A loop bearing asparagine and tyrosine, a neighbouring strand and the loop that follows it form the surface covered by this antibody Fv. The target is a LytR/AlgR family response regulator transcription factor from Arcicella, possibly just one domain of it.

Target sequence: MKNQKDSEREIVNVGVDKIEVSDIVMLQATINYTIIYMNNGKQYLSAKTIKSYETLCKKESFLRIHRSYIINSEYLTDYSFVNSYVILSNTMKASISRRCRNQFKMYYVQRKKRMATQK

Starting binder: VH: QVQLVQSGAEVKETGESLNISCKVSGNSLTSYWISWVRQMPGNGLEWMGRIALDDSDTNYRPSFQGHVTISADKSTSTAYLQWRSLKASDTAMYYCARQPGGDIIPIDGPLSFDIWGQGTMVTVSS VL: EIVMTQSPLTLPVTPGAPASISCRSSQSIVEIGGYILVDWYLQKPGQSPQLLIYLVSKRYSGVPDRFSGSGSGTDFTLKISRVEAEDVGVYYCMQGYSGFDFGQGTRLEIK

Folding the sequences together gives this model.
């Protein structure tokens, strides 16, 4: 129920650009910066740390799965249980931290159940 | 106009504590970093660490971690570099430099140290 | 930590002649979002460093167009098309991808 409201036209200011939260595929920390990957292939470089973007995780679709990764599960295309990573729609691989592995596995199982019953 | 004004030169003895400052004036940015850069006599530039003035997030070069403390007072727009116990090898010029911060770094703007303070000479004698 | 190695370390130049300074990184400076985070700084005698070039090739405000930067991967170059007396000082490259690491500096001199 709340996922639909969270995916609507919420805007994040990124410099002079306004970007829609629903268009974000994932965020990746580097040591100095945060890279924001968009569904159209565009990338933004932010001088803020990835921690400052954790407020996005109040929305159910956004998951902090690693100290270096926040993903948008709306763009999730694959999951390797054995090797503990996910693949996003932009073909990028994001590792799942040891701390997050069990929580993510449970999330993924429930997500698959929801998608199967919604057909 | 933006200026970074550093505290004056210091002459100290080994074992003494020290706190030097870098005050930002004229700044319209709500998010920015202040870095500290060391220049030992006759040598080049060495980045020591930085602090974000909006949330006090800090990054240190590993070799300076635990040797110095970087802090800030957001209400006065002032960053600090602090030693608990100075060594003779701390004799150097210390610069502060501003790095623009925020959610996006503009394509046509610098991501880099665009404004520098005048430097603070620290001389540590035994 | 990325080691930035400059050459030459001292560069005597006849006024009006071109100059070229090389900077090599110990590992590739990866392009992120269309950006390569390599800068050039000038420290004139008795002065603080000043930004000249950012993002490999972009001139900072007020920097004359005789200064240009280029490069990718591990190899970066600063060029001055016609050296003037006011260009005397020490030039530093810097990578801003992972931490911030300066080269050792290149001292430009008028001969």
């Amino acid at each position: 129920m709340k996922n639909q409201k969270d995916s609507e036209r919420e805007i994040v200011n990124v410099g002079v650009d306004k970007i829609e939260v629903s268009d974000i595929v994932m965020l990746q920390a580097t040591i100095n910066y945060t890279i924001i990957y968009m569904n159209n292939g565009k990338q933004y470089l932010s001088a803020k740390t990835i921690k400052s973007y954790e407020t996005l995780c109040k929305k159910e679709s956004f998951l902090r799965i690693h100290r270096s990764y926040i993903i948008n599960s709306e763009y999730l295309t694959d999951y390797s249980f054995v090797n503990s990573y996910v693949i996003l729609s932009n073909t990028m691989k994001a590792s799942i931290s040891r701390r997050c592995r069990n929580q993510f596995k449970m999330y993924y199982v429930q997500r698959k159940k929801r998608m199967a019953t919604q057909k | 106009q933006v200026q970074l004004v550093q505290s004056g030169a210091e002459v100290k003895e080994t074992g003494e504590s020290l706190n030097i400052s870098c005050k930002v004036s004229g700044n319209s940015l709500t998010s920015y970093w202040i870095s500290w850069v060391r220049q030992m006599p006759g040598n080049g530039l060495e980045w020591m660490g930085r602090i974000a003035l909006d949330d006090s997030d800090t990054n240190y070069r590993p070799s300076f971690q635990g040797h110095v403390t970087i802090s800030a007072d957001k209400s006065t727009s002032t960053a600090y570099l602090q030693w608990r116990s100075l060594k003779a090898s701390d004799t150097a010029m210390y610069y502060c430099a501003r790095q623009p911060g925020g959610d996006i770094i503009p394509i046509d703007g610098p991501l880099s140290f665009d404004i520098w303070g005048q430097g603070t000479m620290v001389t540590v004698s035994s | 930590e990325i080691v930035m190695t400059q050459s030459p370390l001292t560069l005597p130049v006849t006024p009006g002649a071109p100059a070229s300074i090389s900077c090599r990184s110990s590992q590739s400076i990866v392009e992120i979002g269309g950006y390569i985070l390599v800068d050039w700084y000038l420290q004139k005698p008795g002065q603080s460093p000043q930004l000249l070039i950012y993002l490999v090739s972009k001139r900072y405000s007020g920097v004359p167009d005789r200064f240009s930067g280029s490069g990718s991967g591990t190899d970066f170059t600063l060029k001055i098309s016609r050296v003037e007396a006011e260009d005397v000082g020490v030039y530093y490259c810097m990578q801003g991808y992972s931490g911030f690491d300066f080269g050792q500096g290149t001292r430009l001199e008028i001969k």

Every structure here, and every gain, loss or tie, is a computed estimate rather than a measurement. Numbering is sequential along each chain. Binder residues are marked heavy or light, and all others belong to the target.

At the outset, light CDR3 and heavy Arg50 hydrogen-bond to target Asn32, heavy Gln99 bonds to target Tyr33, and light CDR1 rests on target Leu45. Each step makes swaps in the incumbent, the best design so far.

What happens with heavy Asp54Arg/light Tyr97Asp? The old residues only graze target Lys48 and Asn32, respectively. The modelled interface deteriorates, and the starting design stays. No reliable pose emerges, though an arginine near Lys48 might be repelled by its like charge.

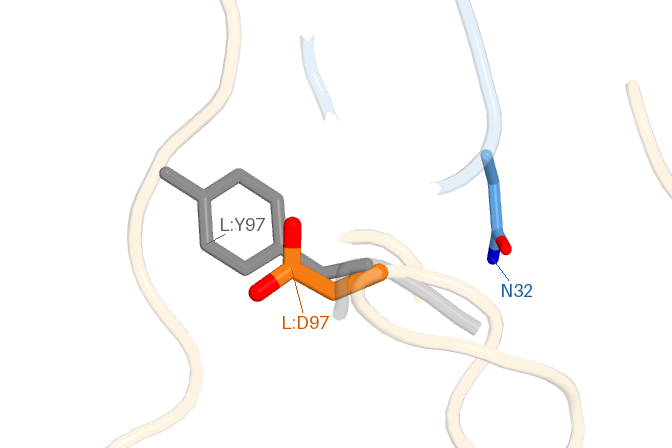
Light Tyr97Asp beside target Asn32, with the old side chain gray, the new one orange and the target blue. The close-ups each come from a single predicted structure, whose polar contacts are dashed; the discussion ignores those that don't recur across predictions.

How does heavy Trp33Met/light Tyr97Glu fare? The tryptophan hydrogen-bonds to the backbone of target Ala47 and leans on Thr49, while the tyrosine skims Asn32. The modelled interface improves, and both swaps are kept. In a shifted pose, the methionine lies against Ala47, the glutamate brushes Ile31 and Asn32, and heavy Asp55 gains a salt bridge to target Lys48. A slimmer, flexible methionine may allow this resettling, but neither swap is tested alone.

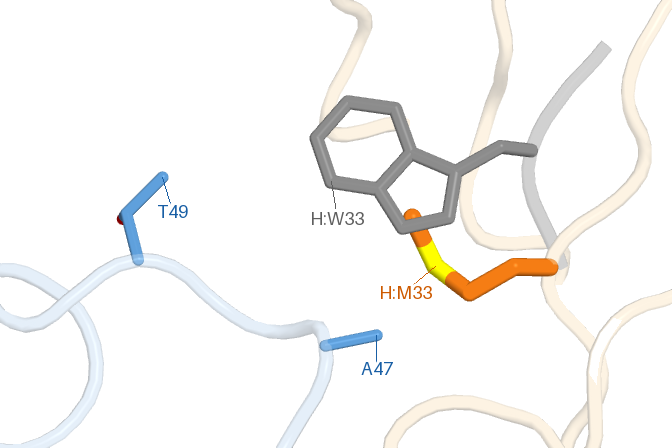
Heavy Trp33Met with target Ala47 and Thr49.

What comes of heavy Gly102Thr/light Gly33Gln? The heavy glycine just reaches target Lys48, and the light one Ile35 and Gln43. The modelled interface deteriorates, so the incumbent stands. There is no dependable pose to inspect; either loop may need glycine's small size or backbone freedom.

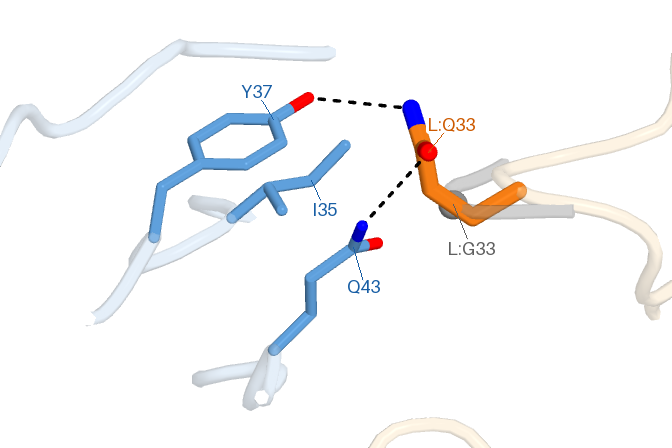
Light Gly33Gln with target Ile35, Tyr37 and Gln43.

What does heavy Ile104Ala/Ile105Leu do in CDR3? The first isoleucine sits against target Val14, Ile36 and Tyr44, and the second makes a backbone hydrogen bond with Leu45. The modelled interface improves greatly, giving a new incumbent. The alanine keeps contact with Tyr44, while the leucine lies along Gln43, Tyr44 and Leu45 and pairs its backbone with Gln43. The pose shifts, bringing heavy Leu29 and heavy Thr30 onto the target around Gly15. Together, the swaps probably fit the loop better along the target strand.

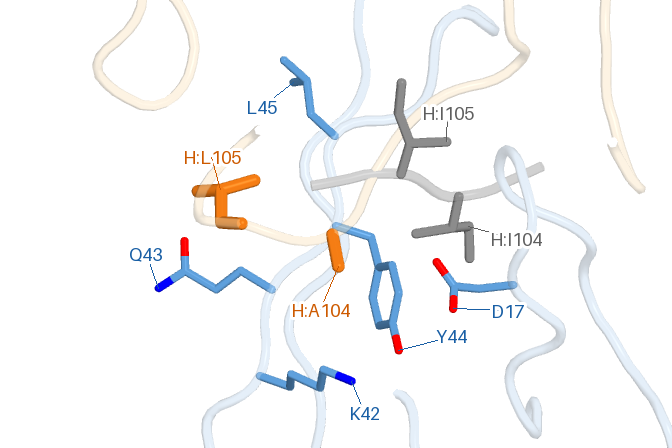
Heavy Ile104Ala/Ile105Leu with target Gln43, Tyr44 and Leu45, the old binder overlaid on the new pose.

Where does heavy Ala104Trp/light Ser98Glu lead? The alanine rests on target Tyr44, and the serine grazes Ile31 and Asn32. The modelled interface deteriorates sharply, and the pair is dropped. Tryptophan spreads across hydrophobic Val12, Val14, Ile19, Ile36 and Tyr44, and glutamate meets Ile31, but the pose moves and heavy CDR1 loses contacts around target Gly15. The large ring may displace the loop, or a charge may suit nonpolar Ile31 poorly.

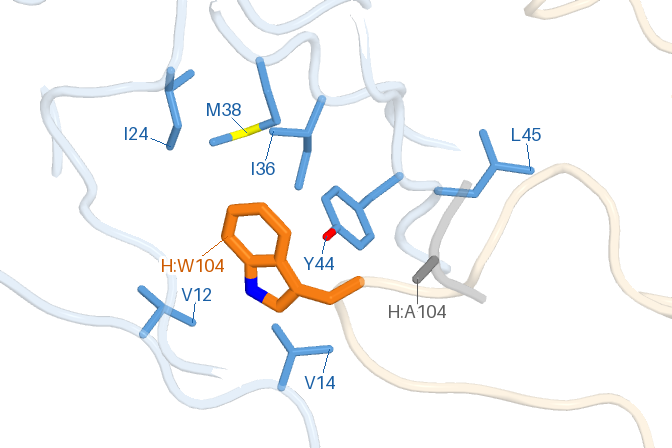
Heavy Ala104Trp with target Val12, Val14, Ile36 and Tyr44, the old binder overlaid on the new pose.

What follows from heavy Asp55Trp/light Ile32Val? The aspartate forms a salt bridge with target Lys48, and the isoleucine contacts Tyr33 and Leu45. Here the modelled interface deteriorates greatly, leaving the incumbent in place. In an altered pose, tryptophan lies against Lys48 and valine against Ile35 and Leu45. Trading a compact charge partner for a bulky ring is a plausible cost, although the valine may contribute.

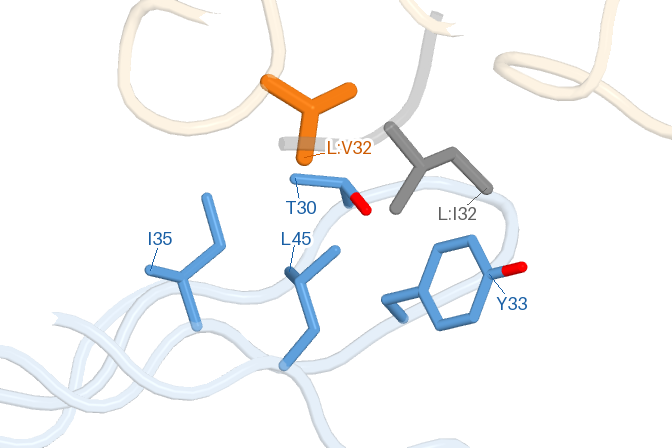
Light Ile32Val with target Thr30, Tyr33, Ile35 and Leu45.

And heavy Asp55Arg/light Ser98Arg? The aspartate pairs with target Lys48, while the serine lightly touches Ile31 and Asn32. The modelled interface deteriorates severely, and neither swap is kept. The pose shifts, with the heavy arginine finding no lasting partner and the light one resting on Ile31. A long, positive side chain probably sits badly beside Lys48.

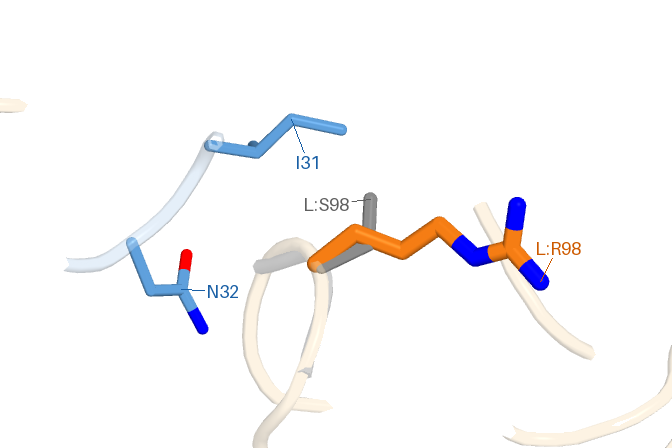
Light Ser98Arg with target Ile31 and Asn32, the old binder overlaid on the new pose.

What is the effect of heavy Gly101Leu/Leu111Ala? The glycine shares a backbone hydrogen bond with target Ala47, and the leucine skims Tyr33 and Leu45. The modelled interface deteriorates by a wide margin, so the incumbent remains. The new leucine keeps the bond and adds packing against Ala47 and Lys48, while the alanine grazes only Tyr33. These local contacts do not explain so large a loss.

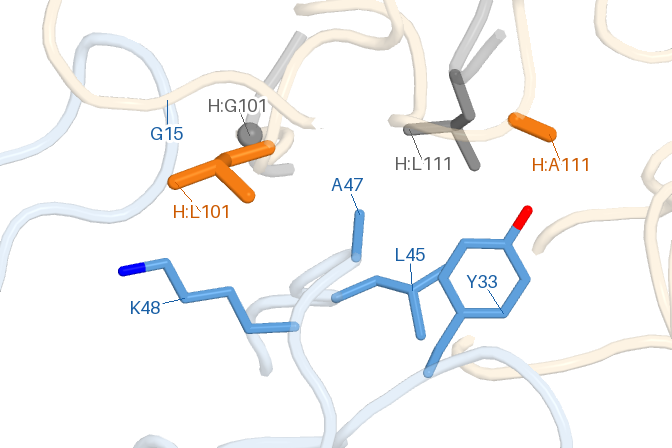
Heavy Gly101Leu/Leu111Ala with target Tyr33, Leu45, Ala47 and Lys48.

How does the design respond to heavy Pro100His/Gly102Gln? The proline just reaches target Ala47, and the glycine brushes Val14, Gly15 and Leu45 through Ala47. Its modelled interface deteriorates steeply, and the swaps are discarded. Histidine makes no stable contact, and glutamine only faint ones. Proline and glycine both have unusual backbone preferences, so replacing them may disturb the loop's shape.

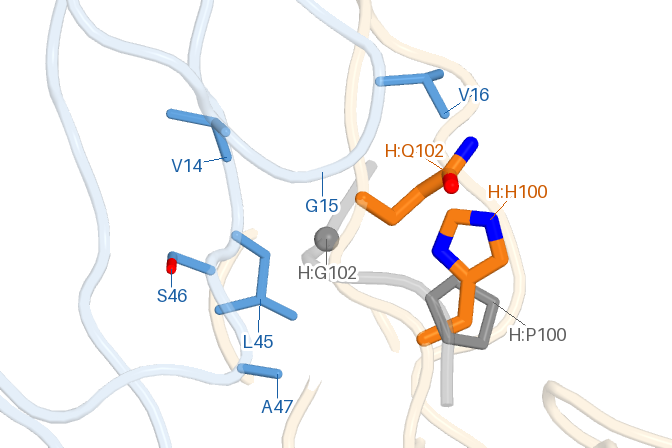
Heavy Pro100His/Gly102Gln with target Val14, Gly15, Leu45, Ser46 and Ala47.

What about heavy Thr30Ile/Gly102Asn? The threonine contacts target Asn13, Val16 and Lys18 and hydrogen-bonds to the backbone at Gly15 and Asp17; the glycine skims Val14, Gly15 and Leu45 through Ala47. The modelled interface deteriorates greatly, and the incumbent holds. Isoleucine retains only Val16, and asparagine presses on Val14. The lost hydroxyl may matter, but every pair replacing this glycine has fared worse, suggesting that a side chain is unwelcome there.

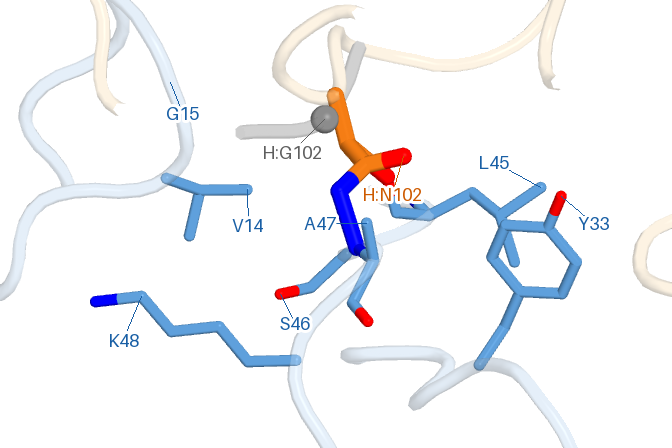
Heavy Gly102Asn with target Val14, Gly15, Leu45, Ser46 and Ala47.

How does heavy Leu53Pro/Asp54Ser play out in CDR2? The leucine has no consistent target contact, whereas the aspartate forms a salt bridge with Lys48. The modelled interface deteriorates sharply, so nothing carries forward. The pose changes, and neither new residue holds on to the target. The missing charge pair is a likely cause, though proline could also distort the loop.

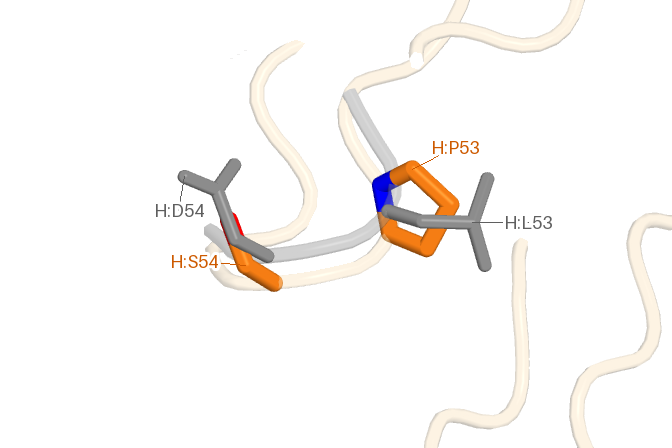
Heavy Leu53Pro/Asp54Ser, the old binder overlaid on the new pose, with no target residue near enough to draw.

What does heavy Asp55Thr/Asp103Asn bring? The first aspartate pairs with target Lys48; the second bonds to the Leu45 backbone but sits near Asp17, another negative charge. The modelled interface is about level, and the incumbent stays. Threonine merely grazes Lys48, while asparagine keeps the backbone bond without the charge, so relief from repulsion may offset the lost salt bridge. Heavy CDR1 contacts around target Gly15 disappear here too, suggesting that their loss alone does not explain earlier setbacks.

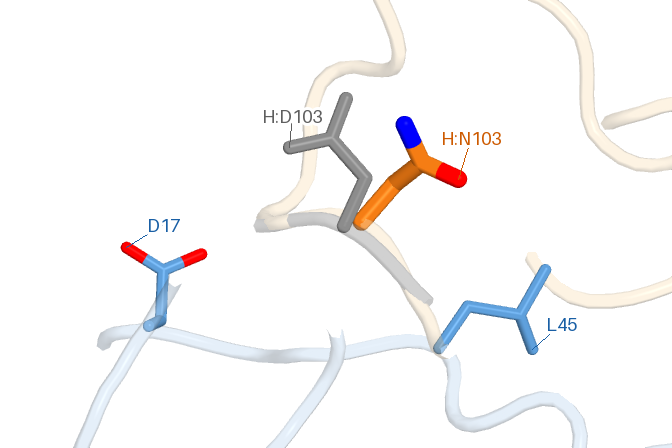
Heavy Asp103Asn with target Asp17 and Leu45.

What results from heavy Leu29Phe/Leu111Ile? The first leucine rests on target Gly15, and the second brushes Tyr33 and Leu45. The modelled interface is essentially unchanged, and the swaps are not adopted. Phenylalanine covers Gly15 and Val16, and isoleucine keeps the same faint contacts. Both sites seem to tolerate these hydrophobic replacements.

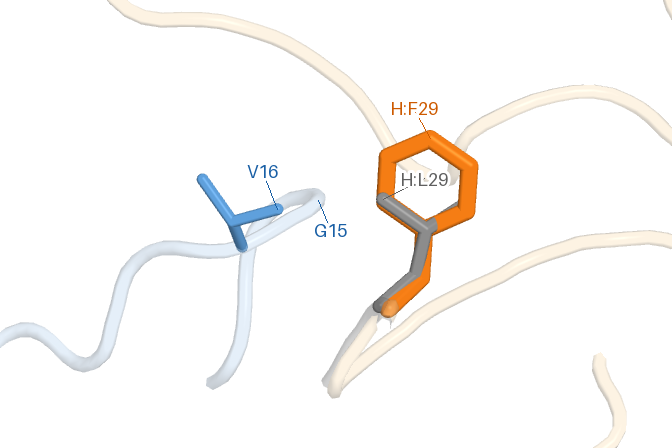
Heavy Leu29Phe with target Gly15 and Val16.

How does heavy Thr30Lys/Asp57Asn turn out? The threonine packs and hydrogen-bonds along the target between Asn13 and Lys18, while the aspartate just reaches Ser52. The modelled interface deteriorates severely, and the pair is set aside. In a shifted pose, lysine has no steady partner and asparagine grazes Thr49. A long lysine may not fit where threonine does, and removing an acid near Lys48 could add to the cost.

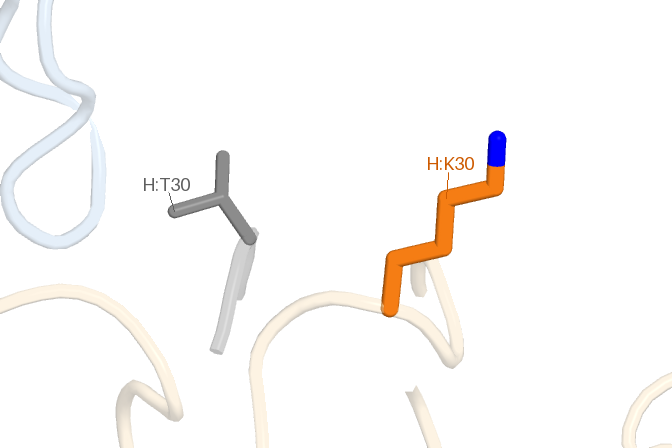
Heavy Thr30Lys, the old binder overlaid on the new pose, with no target residue near enough to draw.

What happens with heavy Arg50Lys/Asp103Val? The arginine hydrogen-bonds to the backbone of target Ala47, and the aspartate to that of Leu45, close to negatively charged Asp17. The modelled interface improves, and this design becomes the incumbent. Lysine bonds to the backbone at Asn32 and Ala47, and valine preserves the Leu45 bond. Heavy Ser31 now meets target Gly15, which heavy Leu29 and heavy Thr30 release. Removing the repulsion probably helps, though the lysine may share the credit.

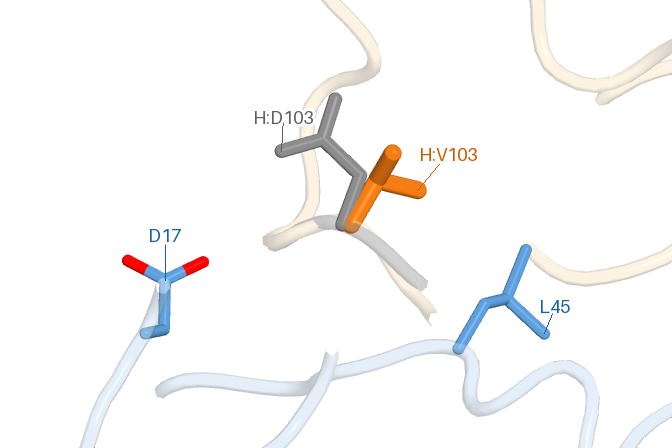
Heavy Asp103Val with target Asp17 and Leu45.

The best design overall carries heavy Trp33Met/Arg50Lys/Asp103Val/Ile104Ala/Ile105Leu and light Tyr97Glu. Its modelled interface is greatly improved over the start and is predicted with confidence.

Final binder: VH: QVQLVQSGAEVKETGESLNISCKVSGNSLTSYMISWVRQMPGNGLEWMGKIALDDSDTNYRPSFQGHVTISADKSTSTAYLQWRSLKASDTAMYYCARQPGGVALPIDGPLSFDIWGQGTMVTVSS VL: EIVMTQSPLTLPVTPGAPASISCRSSQSIVEIGGYILVDWYLQKPGQSPQLLIYLVSKRYSGVPDRFSGSGSGTDFTLKISRVEAEDVGVYYCMQGESGFDFGQGTRLEIK

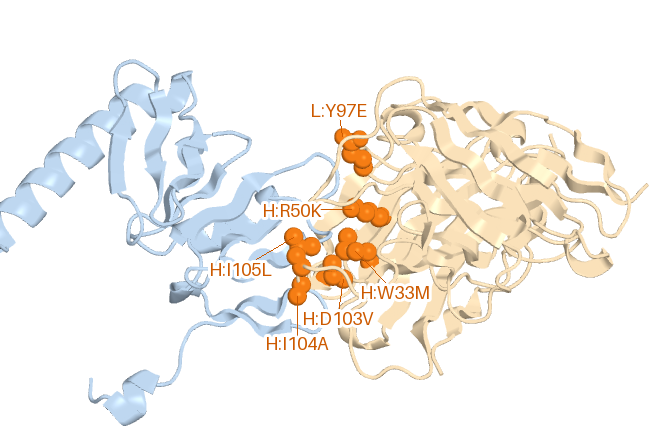
The whole final complex, with the target pale blue, the binder pale orange and side chains that differ from the start as orange spheres.

The predictions favor a heavy CDR3 that pairs its backbone with target Gln43, Leu45 and Ala47. That loop does best with glycines at 101 and 102, an uncharged residue at 103, a small alanine at 104 and leucine at 105. They also favor aspartates at heavy 54, 55 and 57 around target Lys48, with heavy Met33 and heavy Lys50 at target Ala47. Light CDR3 holds target Asn32 through backbone hydrogen bonds and the ring of light Phe100. Heavy Gln99 and light Leu37 engage target Tyr33, and hydrophobic light Ile32 covers target Leu45.

Because the swaps come in pairs, advice on single positions remains an inference. The predictions disfavor replacing those heavy CDR3 glycines, losing the acid at heavy 54, bulk at heavy 55 or 104, larger residues at heavy 30, and long charged side chains at light 98. On this surface, backbone fit and compatible charges appear to matter more than extra hydrophobic contact.